# Shaping a minibinder against a fungal deaminase-domain protein

The target, a CMP/dCMP-type deaminase domain-containing protein from Basidiomycota: MTTPHTHHGHTPSALLTALLTTIMHSIIPLTTDAVARGCKVFGASILHKSTLLPVISSTNDEMTSPLLHGEVATLLAFHRHNAALPVAQRVDPKQCIFVSTHEPCSLCLSAITWSGFDNFYFLFTYQDTADVFDIPHDIRILHEVFQTNGGQGELYNRKNAYWECWSCAQLVEQAEAGERERLREEVQRVKEAYNALSQTYQASKADQTGQIPLN

The starting minibinder, 94 residues long: SLSLRDYLERHLSNYKDISDNPEVKENAFAYFLDMMRSIVRYGARNDDDDYDEDEMEEYLEEALEAQREAYERHGLDFDPDDYGYDDVLRELRR

Predicted structure:
């Protein structure tokens, strides 16, 4: 018997359900509050591999600093969480799942790498971020700063010596055929929750003069 | 399922089973309370059918009871208002 697709001991369906549940019930509430203050729609979470429940969740705080992307804010909070624990009780990044609501930009790819995580998962792709959220900078930075604009390959290595990453869409395709329709509907429902958040963010964009240079 | 009830029940179960070490339990309670604060604010704005104010209060009370029991086993007192528990209750009760 061939081994079915597994992700850190979980089926694609079980993992995807946990990712979507985390985004819906842990990240979106945080982001909703932050968007009301003018922040972007980006958030992240760090889950225990064993339980698939969050160690920590955060949303971007780009109104405080343009460096505080959802992923960076989450990583900083994770390290503060660990610093408050006895050494024997600290959470090892290798025992975690990293979840980003949107495909991490080049800054966040490096931050995840330096923090020692061996994976990440994301809901919205760079193309979604550009098209749906009108934030085109991830692709442009990779092209202009890292000279990726002439190739037919991917913008970065999705499997490498440090980690591998997967989209929620890829997890749907890896799930059992009889589950795919339901999982697609759940993915779409979570994605649609961002429509109102994006509209709120876009409506307040002009009032953010100078705080978020790459809006 | 993407059910809020299932999600919170899993969280409470995990919280009750986590280490009895006071520093670990303190961090877990602070996280749980911050999560509940966000859920309460979100639920109040969005008129979510899966959101029930009486259930949210029950989850908060259950977490607090478990926290106090863990602290008592170590001879410690636990004051939930140092973590904003009363603020979350006020938001919940409007």
């Amino acid at each position: 018997m061939t081994t079915p697709h597994t992700h850190h001991g979980h089926t694609p369906s079980a993992l995807l359900t946990a990712l979507l549940t985390t985004i819906m019930h842990s990240i979106i509430p945080l982001t909703t509050d932050a968007v009301a203050r003018g922040c972007k729609v980006f958030g992240a979470s760090i889950l225990h591999k064993s339980t698939l429940l969050p160690v920590i969740s955060s949303t971007n705080d780009e109104m405080t600093s343009p460096l505080l992307h959802g992923e960076v804010a989450t990583l900083l909070a994770f390290h503060r969480h660990n610093a408050a624990l006895p050494v024997a009780q600290r959470v090892d990044p290798k025992q975690c799942i990293f979840v980003s609501t949107h495909e991490p930009c080049s800054l966040c790819l490096s931050a995840i790498t330096w923090s020692g995580f061996d994976n990440f998962y994301f809901l919205f792709t760079y193309q979604d971020t550009a098209d749906v959220f009108d934030i085109p900078h991830d692709i442009r930075i990779l092209h202009e700063v890292f000279q990726t604009n002439g190739g037919q390959g991917e913008l970065y290595n999705r499997k490498n010596a440090y980690w591998e990453c997967w989209s929620c869409a890829q997890l749907v395709e890896q799930a059992e055929a009889g589950e795919r329709e339901r999982l697609r509907e759940e993915v779409q429902r979570v994605k649609e929750a961002y429509n109102a958040l994006s509209q709120t963010y876009q409506a307040s964009k002009a009032d953010q003069t100078g705080q978020i240079p790459l809006n | 399922s993407l059910s809020l009830r299932d999600y919170l029940e899993r969280h409470l179960s995990n919280y009750k089973d986590i280490s009895d070490n006071p520093e670990v339990k303190e961090n877990a309670f602070a996280y749980f309370l911050d999560m509940m604060r966000s859920i309460v604010r979100y639920g109040a704005r969005n008129d979510d059918d899966d959101y029930d104010e009486d259930e949210m209060e029950e989850y908060l009370e259950e977490a607090l009871e478990a926290q106090r029991e863990a602290y008592e086993r170590h001879g410690l007192d636990f004051d939930p208002d140092d973590y904003g528990y009363d603020d979350v209750l006020r938001e919940l009760r409007r």

The site includes a helical stretch of the target from T17 to D33, a loop and strand from T51 to I56, and a patch from H81 to Q89. The binder meets it with its N-terminal loop and first two helices. Every effect reported here comes from scoring a predicted interface, so structures and outcomes alike are computed, not measured.

Each design modifies the best one so far, called the baseline. Target residues are labelled as such, and all others are the binder's.

## The ends of the interface helices

Design 1 is L2->M + Y7->F + R45->W. L2 and Y7 sit against target T21 and H25, while R45 forms a salt bridge with target D33. The predicted grip loosens sharply. The binder cannot be placed reliably, so the lost charge pair is only one possible cause.

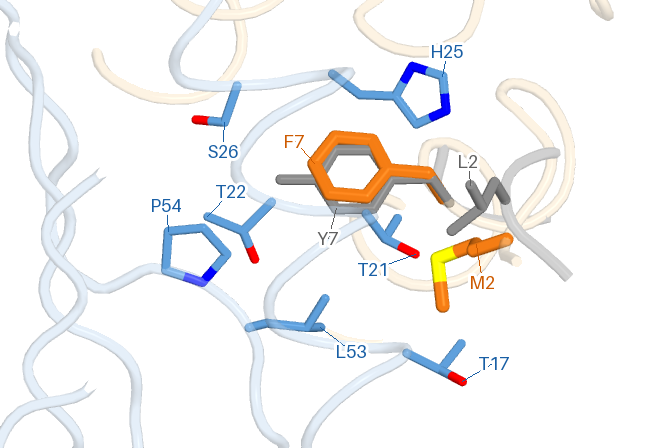
L2->M + Y7->F overlaid on the baseline pose near target T21 and H25, with old side chains gray, new ones orange and target residues blue. Dashes in these pictures mark polar contacts in a single prediction; the text follows the consensus of the predictions, so the two can differ.

Design 2 is H11->W + E23->M. H11, in helix 1, touches target L53 and P54, and E23, in helix 2, touches target P86. The pair helps predicted binding and becomes the baseline. W11 keeps target L53, M23 covers target L85 and P86, and Y7 and N27 pick up target P54 and H81, respectively. Methionine plausibly suits a leucine-proline surface better than a carboxylate does, though either edit could be responsible.

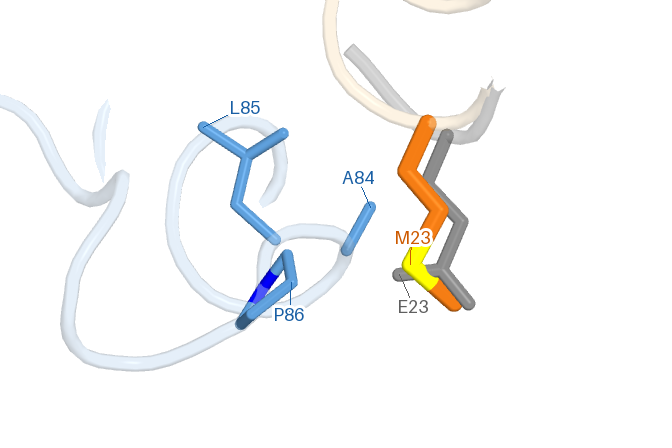
E23->M beside target A84, L85 and P86.

Design 3, W11->Q + N21->D, changes the ring resting on target L53 and a loop residue with no lasting contact. Predicted affinity falls. Q11 still reaches target L53 and D21 grazes target P86. V24 gains target L85 and P86, but M23 loses target P86 and N27 loses target H81, a rearrangement that may account for the drop.

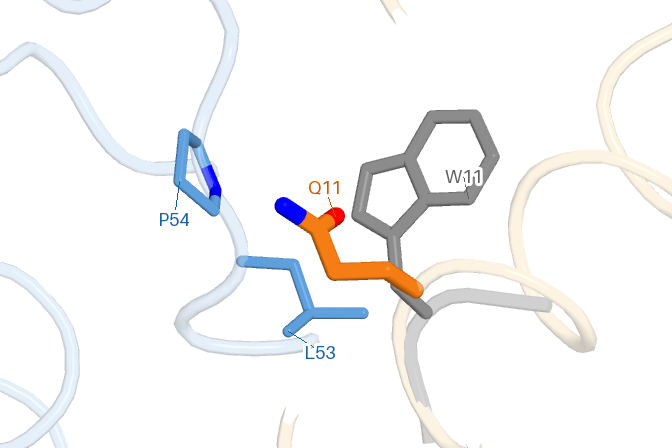
W11->Q beside target L53 and P54.

## Around target H25, P29 and the neighbouring strand

Design 4 is L2->M + Y7->E. L2 touches target L20 and E186, while Y7 lies against target T21, H25 and P54 and hydrogen-bonds to target S26. The modelled grip becomes much looser. No dependable pose emerges, but a charge would probably be costly where an aromatic ring was tucked in.

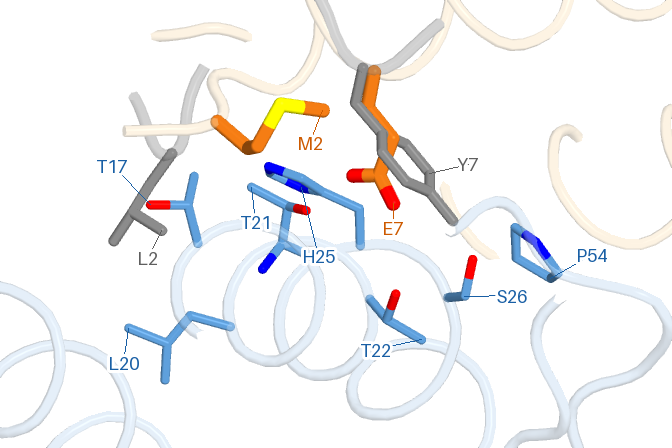
L2->M + Y7->E overlaid on the baseline pose near target L20, T21, H25 and P54.

Design 5 is S3->E + S38->P. S3 brushes target H25, and S38 sits against target P29 and L30. These edits badly hurt predicted binding, leaving the binder's placement uncertain. Proline lacks the backbone NH that a helix relies on, so it may distort helix 2.

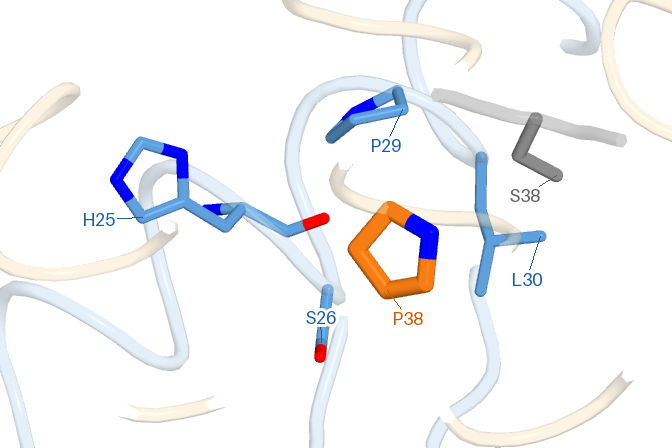
S38->P overlaid on the baseline pose near target P29 and L30.

Design 6 is L4->M + Y7->L + W11->I, all in helix 1. L4 and Y7 share target H25, and W11 touches target L53. Computed affinity falls steeply, with no trustworthy contacts to inspect. All the replacements are hydrophobic, which suggests that this face needs the proper shape as well as nonpolar surface.

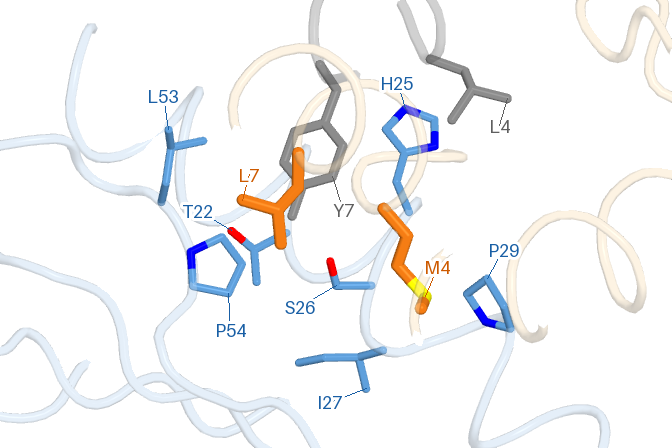
L4->M + Y7->L overlaid on the baseline pose near target H25, S26 and P54.

Design 7 is Y31->E + L64->A. Y31 lies on target P54 and I56 and hydrogen-bonds to target S57, whereas L64, in helix 3, has no consistent target contact. The predicted grip loosens. E31 instead meets target V55 and H81, and N27 loses its hold on target H81. Glutamate may suit this partly nonpolar surface poorly, or trimming L64 may unsettle the binder's fold.

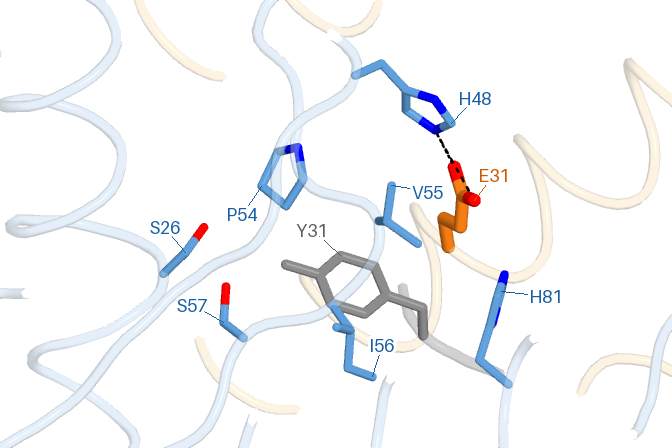
Y31->E among target P54, V55, I56, S57 and H81.

Design 8 is L4->K + Y7->H + Y42->L. L4 and Y7 contact target H25, while Y42 covers target I28, P29 and T32. Predicted binding suffers greatly, and no clear pose remains. Adding polarity near target H25 while removing the ring at position 42 could weaken both helices' packing.

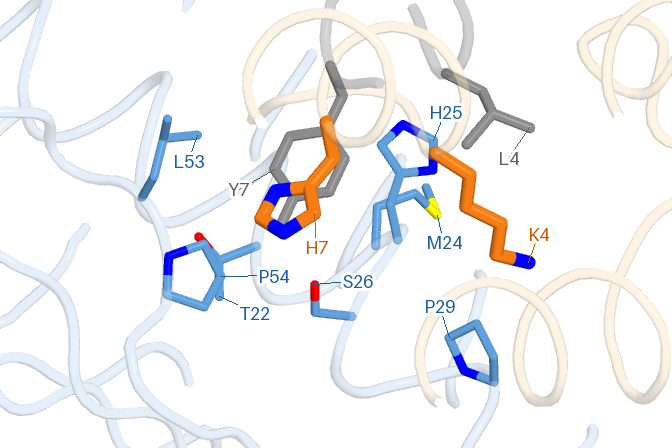
L4->K + Y7->H overlaid on the baseline pose near target H25, S26 and P54.

Design 9 is N14->Q + S38->D. N14 touches target L53, and S38 faces target P29 and L30. Expected affinity drops far below the baseline. The pose is unresolved, but aspartate at position 38 would probably have to shed water against nonpolar side chains that offer its charge no partner.

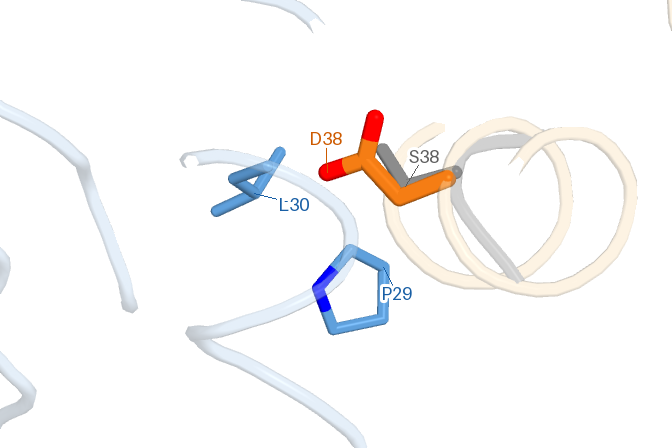
S38->D overlaid on the baseline pose near target P29 and L30.

Design 10 is M23->R + S38->I + Y42->A. M23 rests on target L85 and P86, while S38 and Y42 share target P29. The computed grip loosens greatly, without a credible pose. Isoleucine might crowd a tight spot, alanine gives up a broad ring, and arginine puts charge on a nonpolar patch. Any of these could contribute.

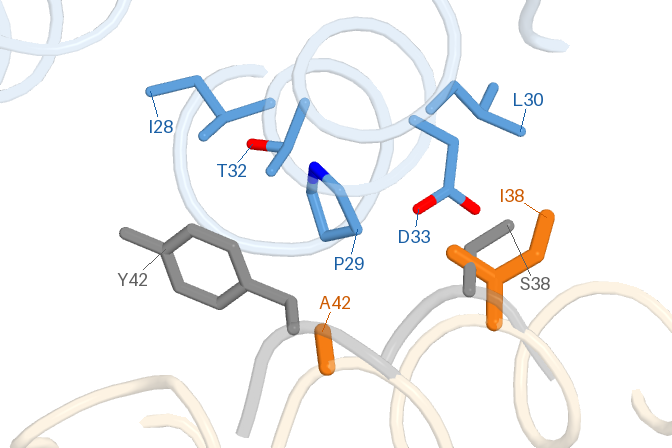
S38->I + Y42->A beside target I28, P29, L30 and T32.

## The target helix and the loop at L53

Design 11 is R10->Y + I39->L + Y42->H. R10 hydrogen-bonds to the backbone of target T51 and leans on target L53, I39 skims target H25 and P29, and Y42 covers target I28, P29 and T32. The combination severely hurts modelled binding. With the placement uncertain, losing arginine's reach or tyrosine's coverage is only a plausible explanation.

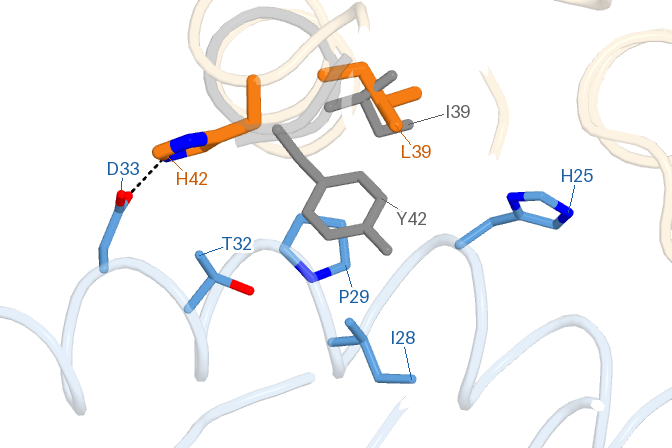
I39->L + Y42->H beside target H25, I28, P29 and T32.

Design 12 is Y7->I + V24->H. Y7 spans target H25 and P54, and V24 touches target Q89. Predicted affinity falls sharply, and the binder has no reliable position. A short, branched isoleucine may be unable to span that gap, although the histidine could also interfere.

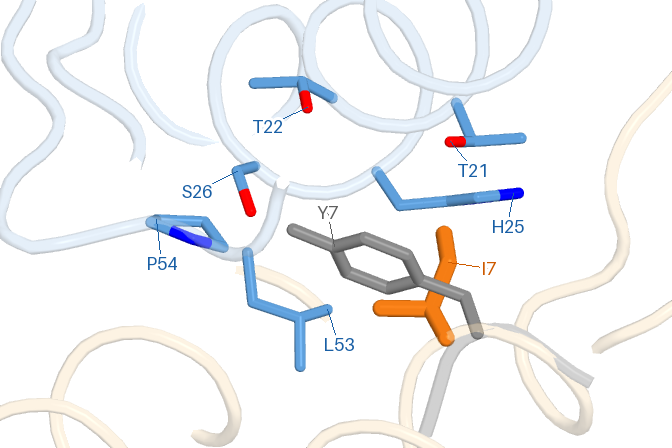
Y7->I overlaid on the baseline pose near target T21, H25, S26 and P54.

Design 13 is S1->N + Y7->T + R41->Y. S1 grazes target T17, T21 and E186, Y7 spans target H25 and P54, and R41 pairs with target D33. The predicted grip slackens drastically. New contacts cannot be assigned, but giving up both that ring and a salt bridge is a likely cause.

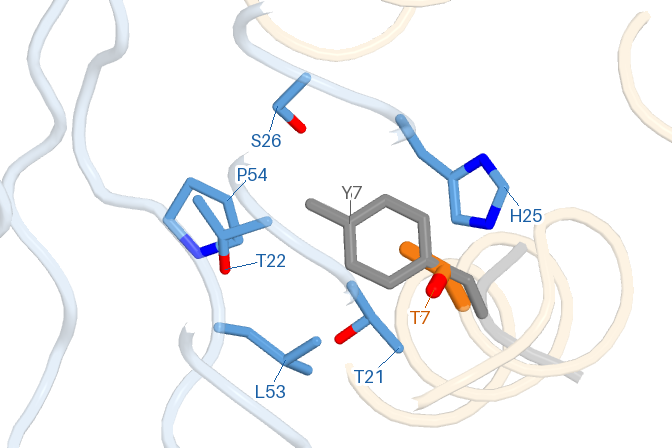
Y7->T overlaid on the baseline pose near target T21, H25, S26 and P54.

Design 14 is L4->T + N14->L + M35->N. L4 contacts target H25, N14 contacts target L53, and M35 just reaches target S26. Computed binding is much worse. T4 and N35 hydrogen-bond to target H25, and L14 touches target T51 and L53. However, Y7 and N27 lose their hydrogen bonds to target S26 and H81, and S38 leaves target L30. The new interactions apparently fail to make up for a disturbed fit.

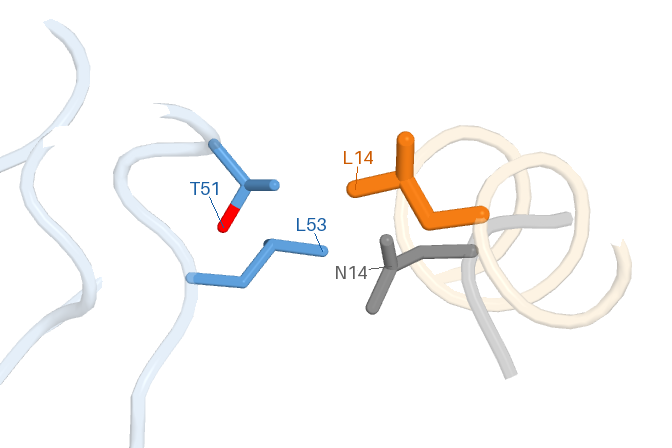
N14->L beside target T51 and L53.

Design 15, Y7->L + R10->A, replaces the ring beside target H25 and the arginine bonded to target T51. Modelled affinity falls a long way, leaving no convincing pose. Two shorter side chains may give helix 1 too little reach across the site.

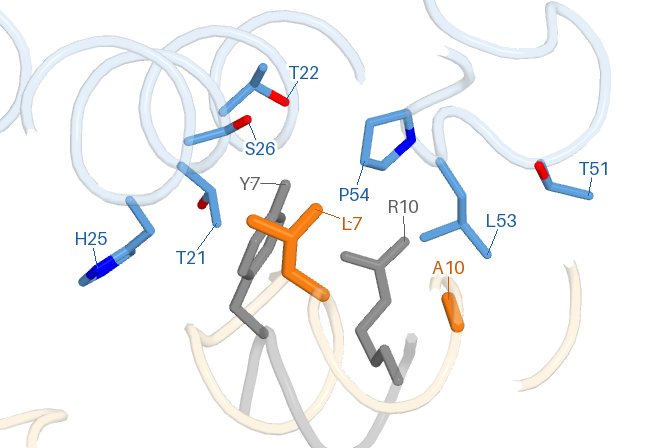
Y7->L + R10->A overlaid on the baseline pose near target H25, T51, L53 and P54.

## Between target P29, P54 and H81

Design 16 is Y31->R + S38->A. Y31 contacts target P54, I56 and S57, and S38 faces target P29 and L30. The predicted grip tightens, and both edits join the baseline. A38 keeps serine's contacts, R31 only brushes target V55, I56 and H81, and the hydrogen bonds from Y7 and N27 to target S26 and H81 disappear. Contacts alone therefore don't explain the gain. Alanine is small, nonpolar and favors helices, which may suit a position where proline, aspartate and isoleucine appear in poorer designs, but its effect is not isolated.

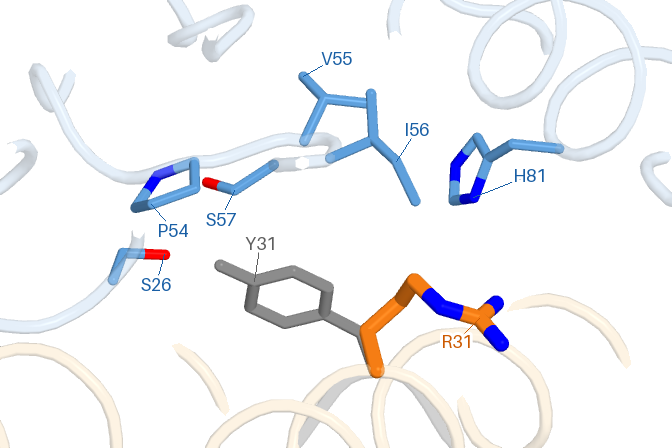
Y31->R among target P54, V55, I56, S57 and H81.

Design 17 is Y7->F + W11->L + N27->V. In this baseline, Y7 touches target T21, H25 and P54, W11 scarcely reaches target L53, and N27 meets target H81 and L85. The edits help predicted binding and are carried forward. F7 keeps the ring's contacts and adds target S26, L11 settles on target P54, and V27 extends to target A84. Nearby, V24 gains target P86, and R31 packs against and hydrogen-bonds to target H81.

Better nonpolar fit is a reasonable inference, especially as Y7 has already lost its hydrogen bond in the previous design. Y7->F also appears in design 1, so that loss probably reflects its companion edits or the different background.

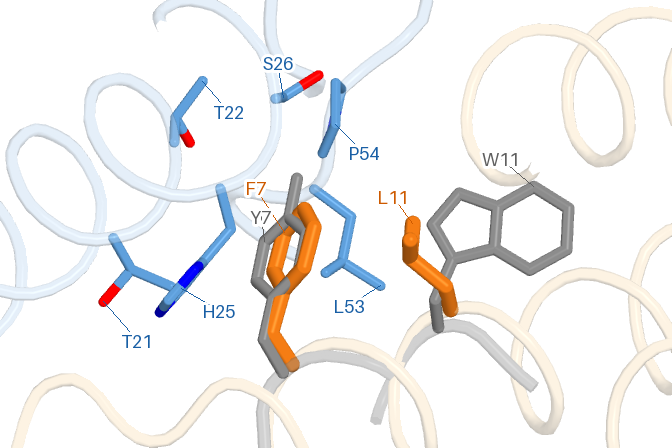
Y7->F + W11->L beside target T21, H25, S26, L53 and P54.

Design 18 is N14->H + D50->E + D86->G. N14 touches target L53, while D50, in a loop, and D86, in helix 4, make no sustained contact. Predicted affinity falls. H14 keeps target L53 and S1 gains a hydrogen bond to target E186, but L11 leaves target P54, V24 leaves target P86, and R31 loses its hydrogen bond to target H81. Histidine may nudge the pose, or glycine may loosen helix 4.

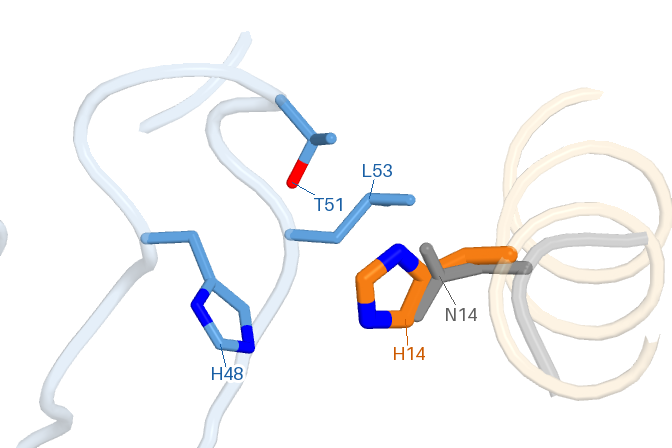
N14->H beside target H48, T51 and L53.

## The whole interface

The best overall is design 17, predicted to bind far better than the start. It carries Y7->F + H11->L + E23->M + N27->V + Y31->R + S38->A.

Its sequence: SLSLRDFLERLLSNYKDISDNPMVKEVAFARFLDMMRAIVRYGARNDDDDYDEDEMEEYLEEALEAQREAYERHGLDFDPDDYGYDDVLRELRR

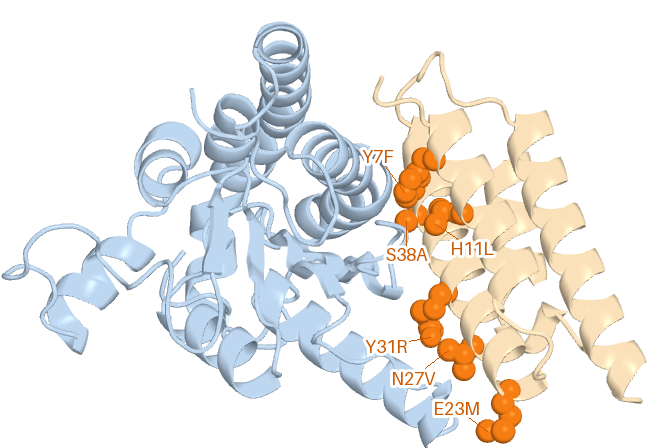
The final complex, with the target pale blue, the binder pale orange and side chains that differ from the start as orange spheres.

Because the edits always come in groups, preferences at single positions are inferences. On helix 1, the predictions favor phenylalanine or tyrosine at position 7, between target H25 and P54. Every design with another residue there fares far worse. L2 and L4 hold target H25 through backbone hydrogen bonds, R10 reaches target T51, L11 rests on target P54, and N14 stays against target L53.

On helix 2, they favor nonpolar side chains at 23, 24 and 27 around target L85 and P86, arginine at 31 beside target H81, and a small residue such as alanine at 38. Y42 supplies a broad ring over target I28, P29 and T32, while R41 and R45 supply positive charge for target D33.

The predictions argue against proline, charge or bulk at 38, acidic residues at 7 or 31, shrinking Y42, and trading away the arginines at 10, 41 and 45.